Mutating a minibinder against Anopheles AGAP002905-PA

The binder covered a largely helical surface of the Anopheles protein AGAP002905-PA, where methionine, leucine and phenylalanine side chains lay among charged and polar ones.

Target sequence: MKLSSAVLYFALLATAMVCRVQAGSAEELEQAKEMLRGLAAECKTKEGATDEDVEGFVNDKMPESRTQKCLAGCMQEQFGVSNGKAFQEDGFIEIAKMLMKGDETKIELAKEIAADCKAVANDDRCELAVDIMNCLKESAEKHGIELKH

Starting binder, a 93-residue minibinder: MSRFNKNLAFMMVLQLIRQGRADELIKEIRKEMKKAGVSEIGEELAEEVQKAKNNPNAKEGEKELREWYKEKMKDNDEAAEVLMKVGLKLMKR

In silico complex, binder last:
Amino acid sequence: MKLSSAVLYFALLATAMVCRVQAGSAEELEQAKEMLRGLAAECKTKEGATDEDVEGFVNDKMPESRTQKCLAGCMQEQFGVSNGKAFQEDGFIEIAKMLMKGDETKIELAKEIAADCKAVANDDRCELAVDIMNCLKESAEKHGIELKH
Amino acid sequence: MSRFNKNLAFMMVLQLIRQGRADELIKEIRKEMKKAGVSEIGEELAEEVQKAKNNPNAKEGEKELREWYKEKMKDNDEAAEVLMKVGLKLMKR
Repeated sequence: MKLSSAVLYFALLATAMVCRVQAGSAEELEQAKEMLRGLAAECKTKEGATDEDVEGFVNDKMPESRTQKCLAGCMQEQFGVSNGKAFQEDGFIEIAKMLMKGDETKIELAKEIAADCKAVANDDRCELAVDIMNCLKESAEKHGIELKH
Repeated sequence: MSRFNKNLAFMMVLQLIRQGRADELIKEIRKEMKKAGVSEIGEELAEEVQKAKNNPNAKEGEKELREWYKEKMKDNDEAAEVLMKVGLKLMKR
């Protein structure tokens, strides 16, 4: 039960981490990573990121360089989780509903996590991305959800 | 093809529509779905993308497309795999 709940928090913190938890086979995991690379292509160009930066994002590495942080921020904005200044509860919940279709327990957990992080804001959109990732990770762990690489 | 991966493929569709590339997406869906032998659902999908593109309320159009996708594509692994390949091809351009 704990591992299936981890699926909820992935679109943002750990998109690759969700893919690892949800994928039933190595082939399905690689398909998911390919789609994430495709979804990141616009942000890669906008933020001047390298292929290595995108691979880190896809493999759920915490961003370290400024470009990696800005890539994560662009992705959060693309998914509606960030508006560039603050975490967007409604956007996060909508992504969870889209990915976890029909699982009301996971959607309710997503709402609790969103509430825990509702105050996360930073004028620096790239540092905000890390703040959001950290808050979502901490909140998920509080609810008994272990996020692994 | 897992349900999660079908949902990711749908997110690529939404991104392409939001980028103003719906016509390009429709054209490629029709071509590749016919080539793969799934032209009936390919034409339905193309029509639903066109409806979403033409909806003056973008959010409502996307919601209606999502509801159609969830109903029609949940048990159609063949069509979902073709759509994934279409999305990946277009996003590399």

Nothing was measured in a lab; every structure and every outcome was computed. Each round mutated the best design so far, called the baseline, and was compared with it.

Round 1. The mutations were F to L at position 4, K to L at position 70 and A to N at position 80. F4, in helix 1, had rested against target V18, Q22 and L99, K70 in helix 4 had met target K101, and A80 had no lasting contact. The variant was predicted to be a better binder and became the baseline. L4 only grazed target A32 and L99, while L70 settled against target M98, as did binder N7 and F10. Binder N5 and N7 lost hydrogen bonds. Covering M98 may have outweighed those losses, though no mutation was tested alone.

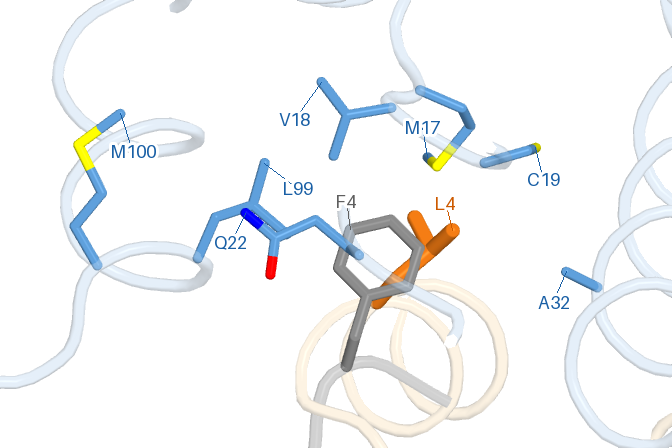
F to L at position 4 near target V18, Q22, A32 and L99, with the old side chain gray, the new one orange and target residues blue. Here and below, any dashes link polar atoms that lie close in one sampled model; only those that persist from model to model count as bonds in the text.

Round 2. L to E at position 8 replaced a helix 1 leucine that lay against target A32, M35 and L36. Predicted binding went down sharply, and the baseline stayed. The variant could not be placed reliably on the target. A charged carboxylate was probably too costly to bury among those nonpolar side chains.

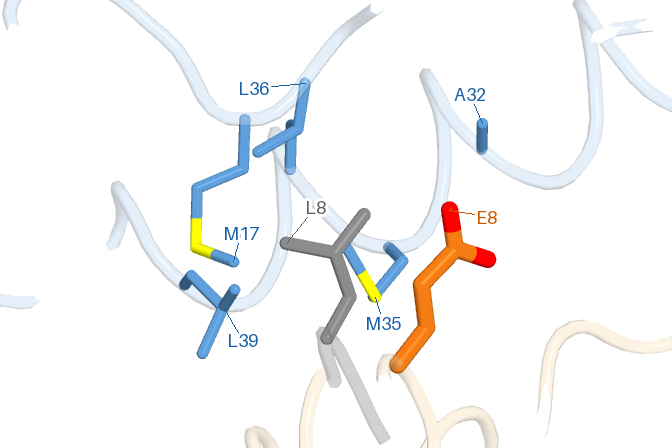
L to E at position 8, with target A32, M35, L36 and L39.

Round 3. A to Y at position 9 enlarged a helix 1 residue that had only brushed target M35. Against the baseline, modelled binding was far weaker, and the mutation was dropped. No trustworthy binding arrangement emerged. The ring may have crowded the interface or the binder's own fold, but the contacts could not settle this.

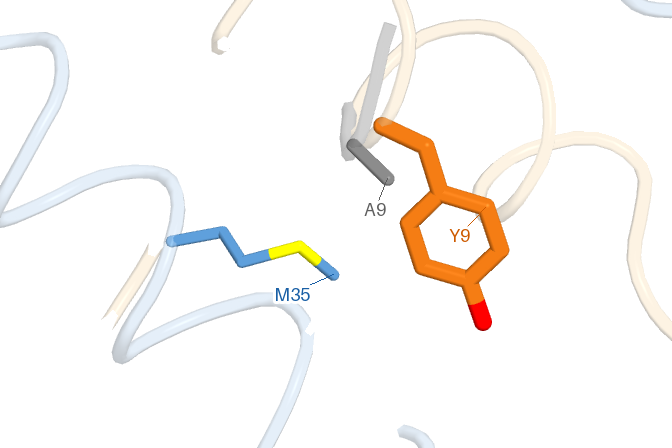
A to Y at position 9 beside target M35, with the variant overlaid on the earlier design's pose.

Round 4. K to M at position 74 changed a loop lysine that lay against target K101. With this mutation the binder was expected to bind more strongly, and it became the baseline. M74 met target M98 instead. The likely gain came from replacing a meeting of like charges with a nonpolar contact.

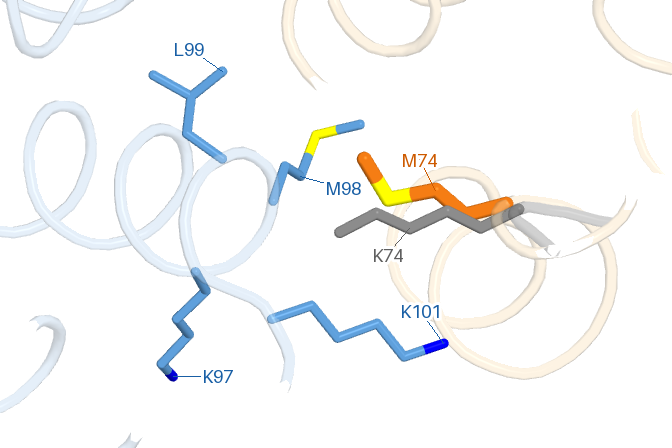
K to M at position 74, with target K97, M98, L99 and K101.

Round 5. The mutations were R to K at position 3, N to F at position 7, Q to E at position 50 and N to D at position 76. In helix 1, R3 had touched target L99 and K101, and N7 target M98 and L99; the other two had no regular contact. The set was predicted to benefit binding and was carried forward. K3 kept its partners, and F7 extended the contact to target I95. Binder R66 formed a salt bridge with target E94, and binder L70 reached target K97. An aromatic ring plausibly suited this hydrophobic patch better than an amide, but its share was not isolated.

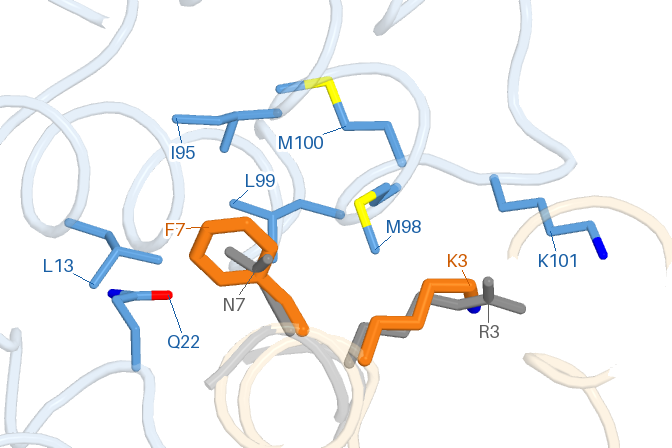
N to F at position 7 and R to K at position 3, with target I95, M98, L99 and K101.

Round 6. N to S at position 5 shortened a helix 1 residue that hydrogen-bonded to the backbone of target E28 and touched target A32 and M35. Estimated affinity was close to that of the baseline, which was kept. S5 lost the hydrogen bond and only skimmed A32 and M35, suggesting that these contacts contributed little.

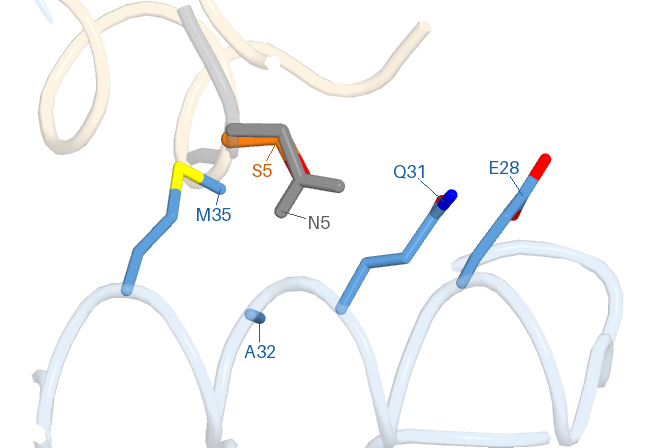
N to S at position 5, with target E28, Q31, A32 and M35.

Round 7. The mutations were F to N at position 7, M to E at position 11, Q to E at position 15 and M to K at position 74. F7 had covered target I95, M98 and L99, M11 target L39 and F79, and M74 target M98. Q15 had touched target L39 and Q78 and hydrogen-bonded to target E42. The variant was modelled as a far worse binder and was discarded. Its position on the target was uncertain. Lost nonpolar contacts and an acid near E42 were plausible causes, but only position 74 had been tested separately.

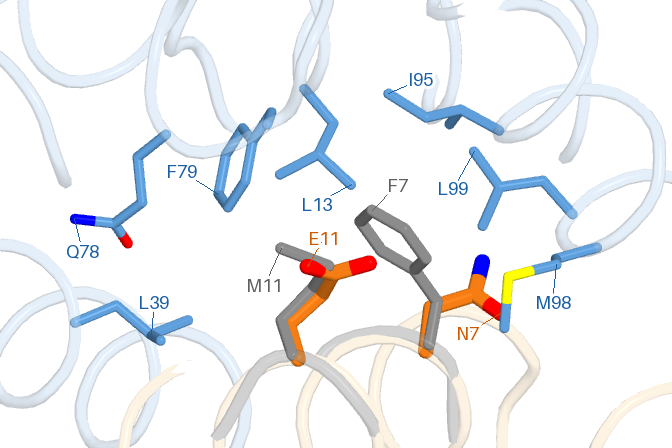
F to N at position 7 and M to E at position 11, overlaid on the earlier pose, with target L39, F79, I95, M98 and L99.

Round 8. The mutations were M to Y at position 12, R to H at position 18, L to E at position 70 and D to E at position 75. M12 had touched target M35 and L39, and R18 had hydrogen-bonded to the backbone of target Q78. L70 had lain along target K97, M98 and K101, and D75 had formed a salt bridge with K101. Predicted binding went down, so the baseline stood. Y12 added target G38 and a hydrogen bond to the M35 backbone, H18 bonded to target E42 instead, and E75 kept the salt bridge. E70 lost K97 and sat near target E94, so repulsion was one possible cause.

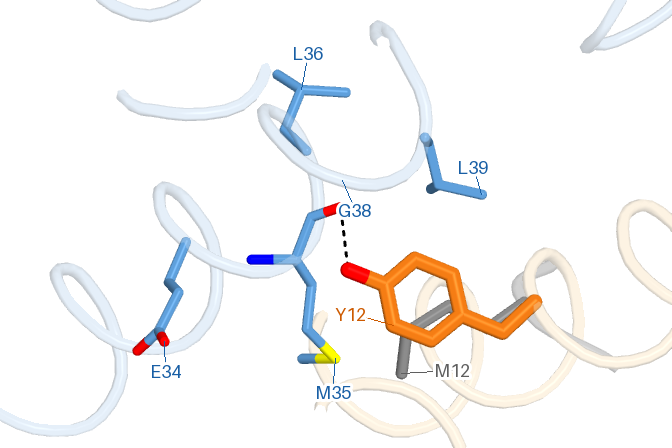
M to Y at position 12, with target M35, G38 and L39.

Round 9. The mutations were K to R at position 3, L to F at position 4, A to P at position 9 and D to E at position 75. K3 had touched target L99 and K101, L4 target L99 and A9 marginally target M35, while D75 had paired with K101. Computed binding was weaker than the baseline's, and the set was dropped. R3 bonded to the K101 backbone, F4 moved to target V18, C19, Q22 and A32, and E75 lost the salt bridge. P9 still grazed M35, but binder N5 and M12 lost contacts. Proline may have distorted helix 1, though it was not isolated.

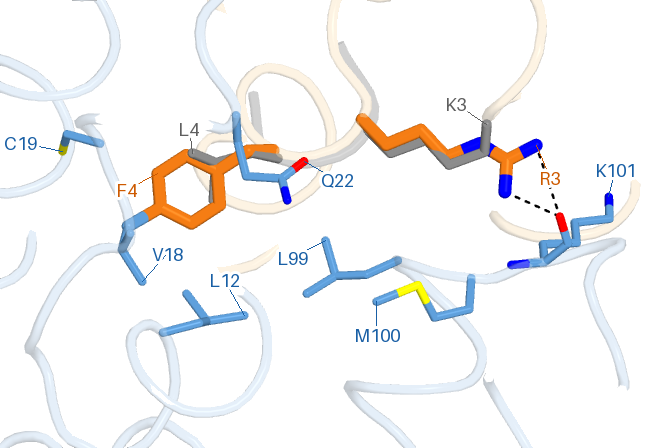
L to F at position 4 and K to R at position 3, with target V18, C19, Q22, L99 and K101.

Round 10. Q to K at position 19 replaced a helix 1 hydrogen-bond partner of target E42. The mutant was expected to bind about as strongly, and the baseline was retained. Despite its complementary charge, K19 hardly reached E42. Binder Q15 traded its bond to E42 for bonds to target Q78 and the L39 backbone, so this polar edge seemed able to rearrange cheaply.

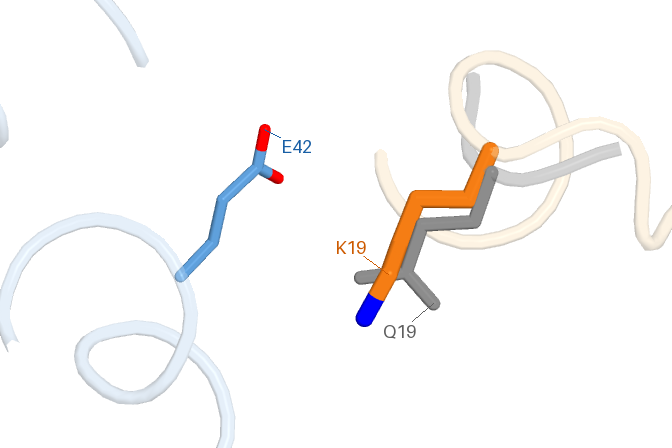
Q to K at position 19, with target E42.

Round 11. The mutations were L to M at position 4, L to Y at position 70 and M to V at position 91. L4 had touched target L99, L70 target K97, M98 and K101, and M91, in helix 5, target G38 and L39. The set was predicted to be inconsequential for binding and was not kept. M4 added target Q22, Y70 preserved the leucine's contacts, and V91 retained only G38. These positions appeared tolerant, although opposing effects could have cancelled.

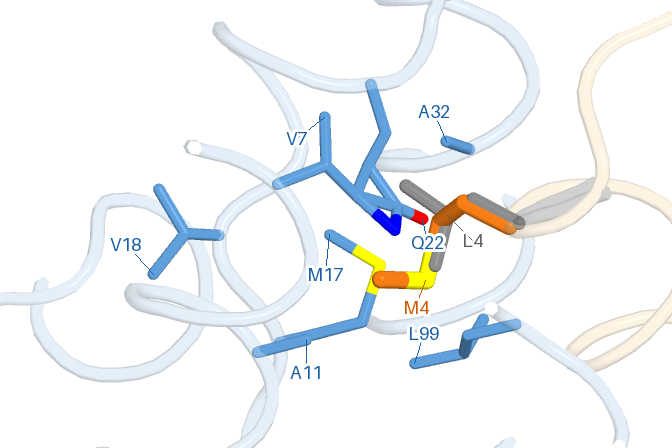
L to M at position 4, with target V18, Q22, A32 and L99.

Round 12. The mutations were L to V at position 8, R to F at position 66, L to M at position 70 and L to V at position 88. L8 had touched target A32, M35 and L36, and L88 target E34 and M35. R66 had met target M98 and paired with target E94, beside L70 on target K97, M98 and K101. Estimated affinity was lower than the baseline's, and the variant was set aside. V8 lost A32, V88 barely reached M35, F66 gave up the salt bridge, and M70 kept its contacts. The shorter valines may have left gaps around M35, but the effects could not be separated.

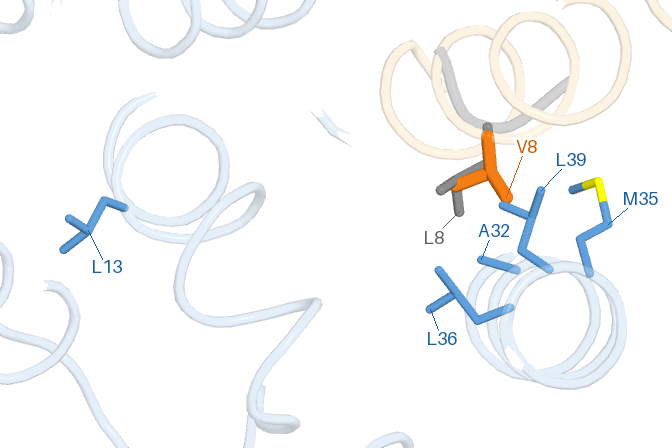
L to V at position 8, with target A32, M35, L36 and L39.

Round 13. The mutations were S to R at position 2, L to I at position 4, N to Y at position 5 and F to I at position 7. S2 and N5 had hydrogen-bonded to target E28, with N5 also touching target A32 and M35. L4 had met target L99, and F7 target I95, M98 and L99. The variant was a worse binder by prediction and was not adopted. R2 gained a salt bridge with E28 and bonds to the backbone of target Q22 and A23. However, I4 left L99, Y5 left M35 and I7 lost I95. The new polar contacts apparently did not repay the lost nonpolar ones.

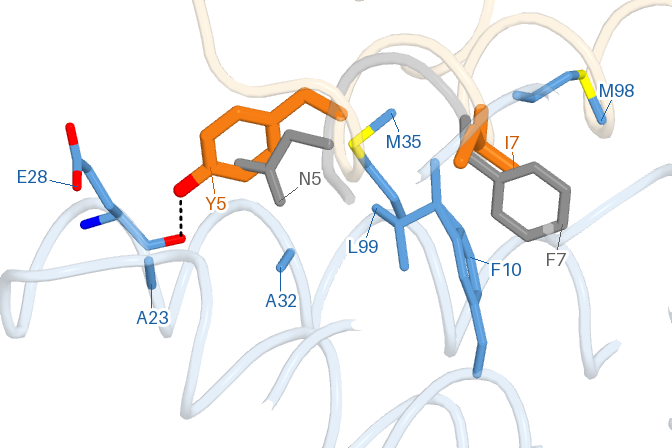
N to Y at position 5 and F to I at position 7, with target E28, A32, M35, M98 and L99.

Round 14. L to P at position 8 altered the leucine lying against target A32, M35 and L36. Modelled binding went down, and the baseline held. P8 kept only M35, and binder S2 lost its bond to target E28. Proline probably filled the site poorly and disturbed the helix, consistent with this position favoring a longer nonpolar side chain.

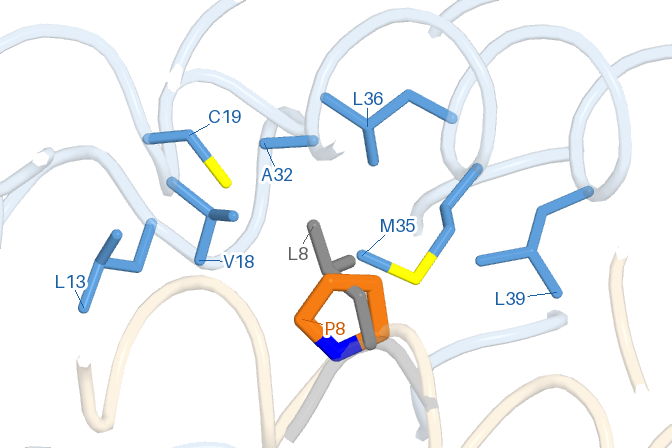
L to P at position 8, with target A32, M35, L36 and L39.

Round 15. R to P at position 18 replaced the helix 1 arginine bonded to the backbone of target Q78. Relative to the baseline, predicted binding was weaker, and the mutation was dropped. P18 made no persistent contact, while binder Q15 drew away from Q78 and binder Y69 from target M98. Either the lost bond or a strained helix could have been responsible.

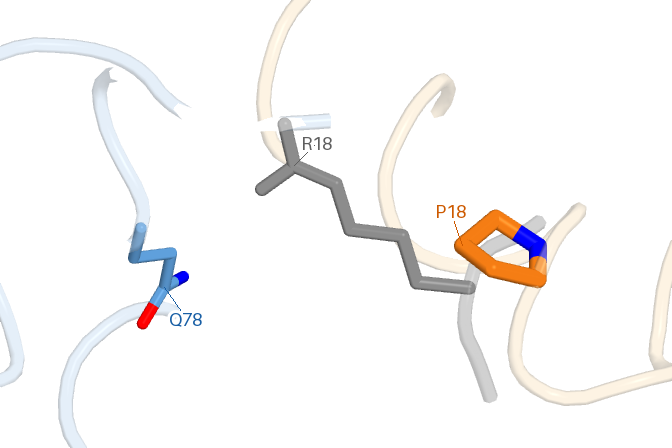
R to P at position 18, with target Q78.

Round 16. The mutations were L to F at position 4, M to L at position 33, E to K at position 64 and M to A at position 91. L4 had touched target L99 and M91 target G38 and L39; the other two had no consistent contact. The variant was expected to bind about as strongly, leaving the baseline unchanged. F4 added target L12, Q22 and A32, while A91 only brushed G38. As in round 11, a long side chain at position 91 seemed dispensable.

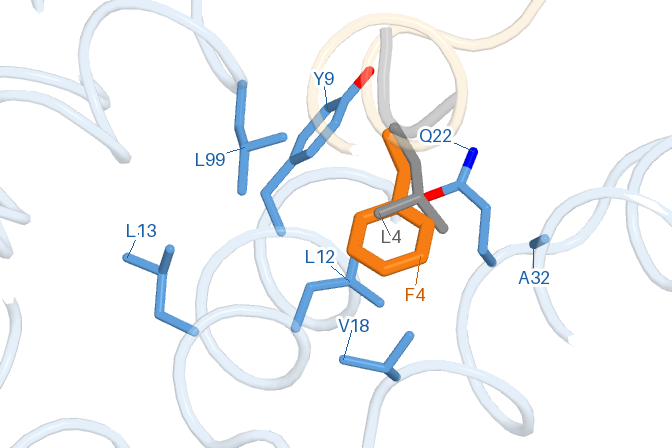
L to F at position 4, with target L12, Q22, A32 and L99.

Round 17. The mutations were S to D at position 2, L to F at position 4, R to Q at position 66 and L to R at position 70. S2 had bonded through its backbone to target E28, and L4 had touched target L99. R66 had paired with target E94, and L70 had lain along target K97, M98 and K101. The set made little difference to computed binding and was not carried forward. D2 kept its bond despite the nearby like charge, and F4 added target V18 and A32. Q66 lost the salt bridge, but R70 formed one with E94 while still touching M98, which may have compensated.

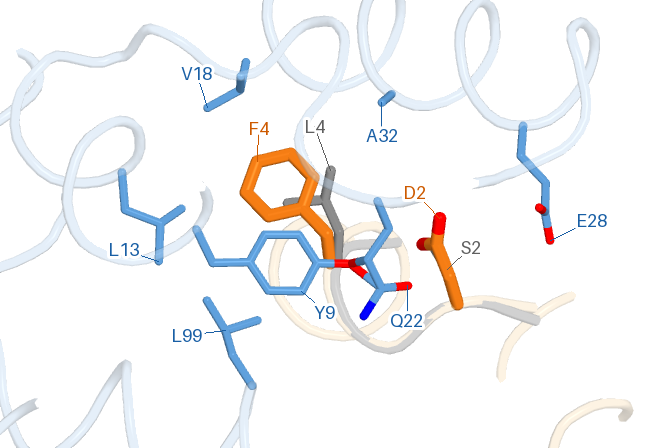
L to F at position 4 and S to D at position 2, with target V18, E28, A32 and L99.

Round 18. M to L at position 12 changed a helix 1 residue resting on target M35 and L39. Affinity was estimated to be close to that of the baseline, which remained. Binder L12 kept both contacts, suggesting that a similarly sized nonpolar side chain sufficed.

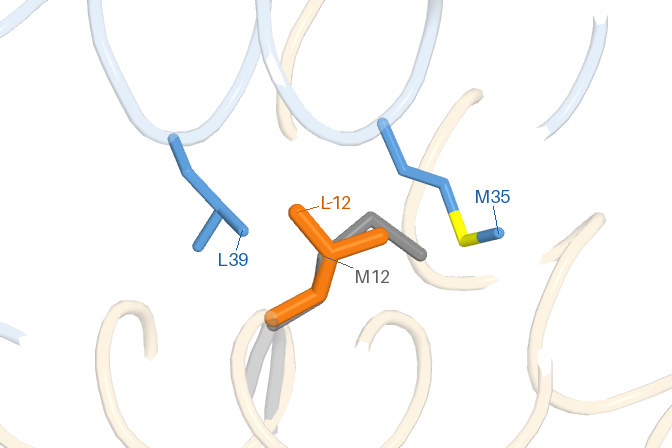
M to L at position 12, with target M35 and L39.

The best design was the round 5 baseline, which carried the mutations of rounds 1, 4 and 5. It was predicted to bind far better than the start, with a confidently modelled interface.

Final binder: MSKLNKFLAFMMVLQLIRQGRADELIKEIRKEMKKAGVSEIGEELAEEVEKAKNNPNAKEGEKELREWYLEKMMDDDEANEVLMKVGLKLMKR

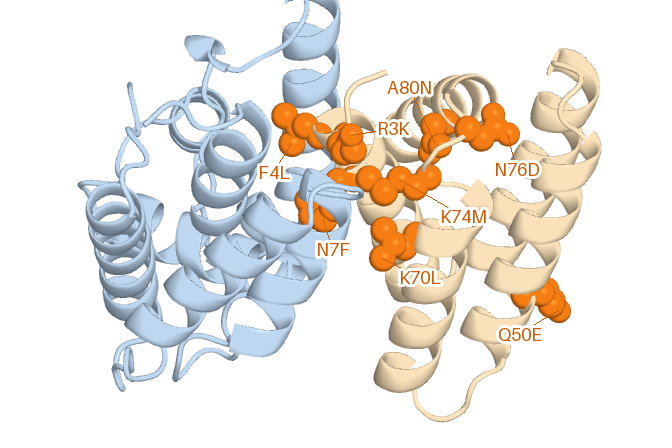
The final complex, with the target pale blue, the binder pale orange and side chains that differ from the start as orange spheres.

The predictions favored nonpolar coverage of two target patches. On the patch formed by A32, M35, L36, L39 and F79, they favored leucine at binder position 8 and accepted methionine or leucine at 12. Binder M11 and L88 also sat there, but were never varied alone. On the patch formed by I95, M98 and L99, they favored methionine over lysine at binder position 74 and, with evidence only from combined mutations, phenylalanine at 7. Leucine, tyrosine or arginine appeared workable at 70.

Around the rim, the favored design placed an arginine near target E94, binder D75 against target K101, and binder Q15, R18 and Q19 toward target E42 and Q78. Binder positions 4, 5, 19 and 91 tolerated some substitution, and added contacts near the binder's N terminus brought no evident gain. The predictions argued against an acid at position 8, tyrosine in place of the small alanine at 9, proline within helix 1 and, less certainly, acids at 11, 15 and 70.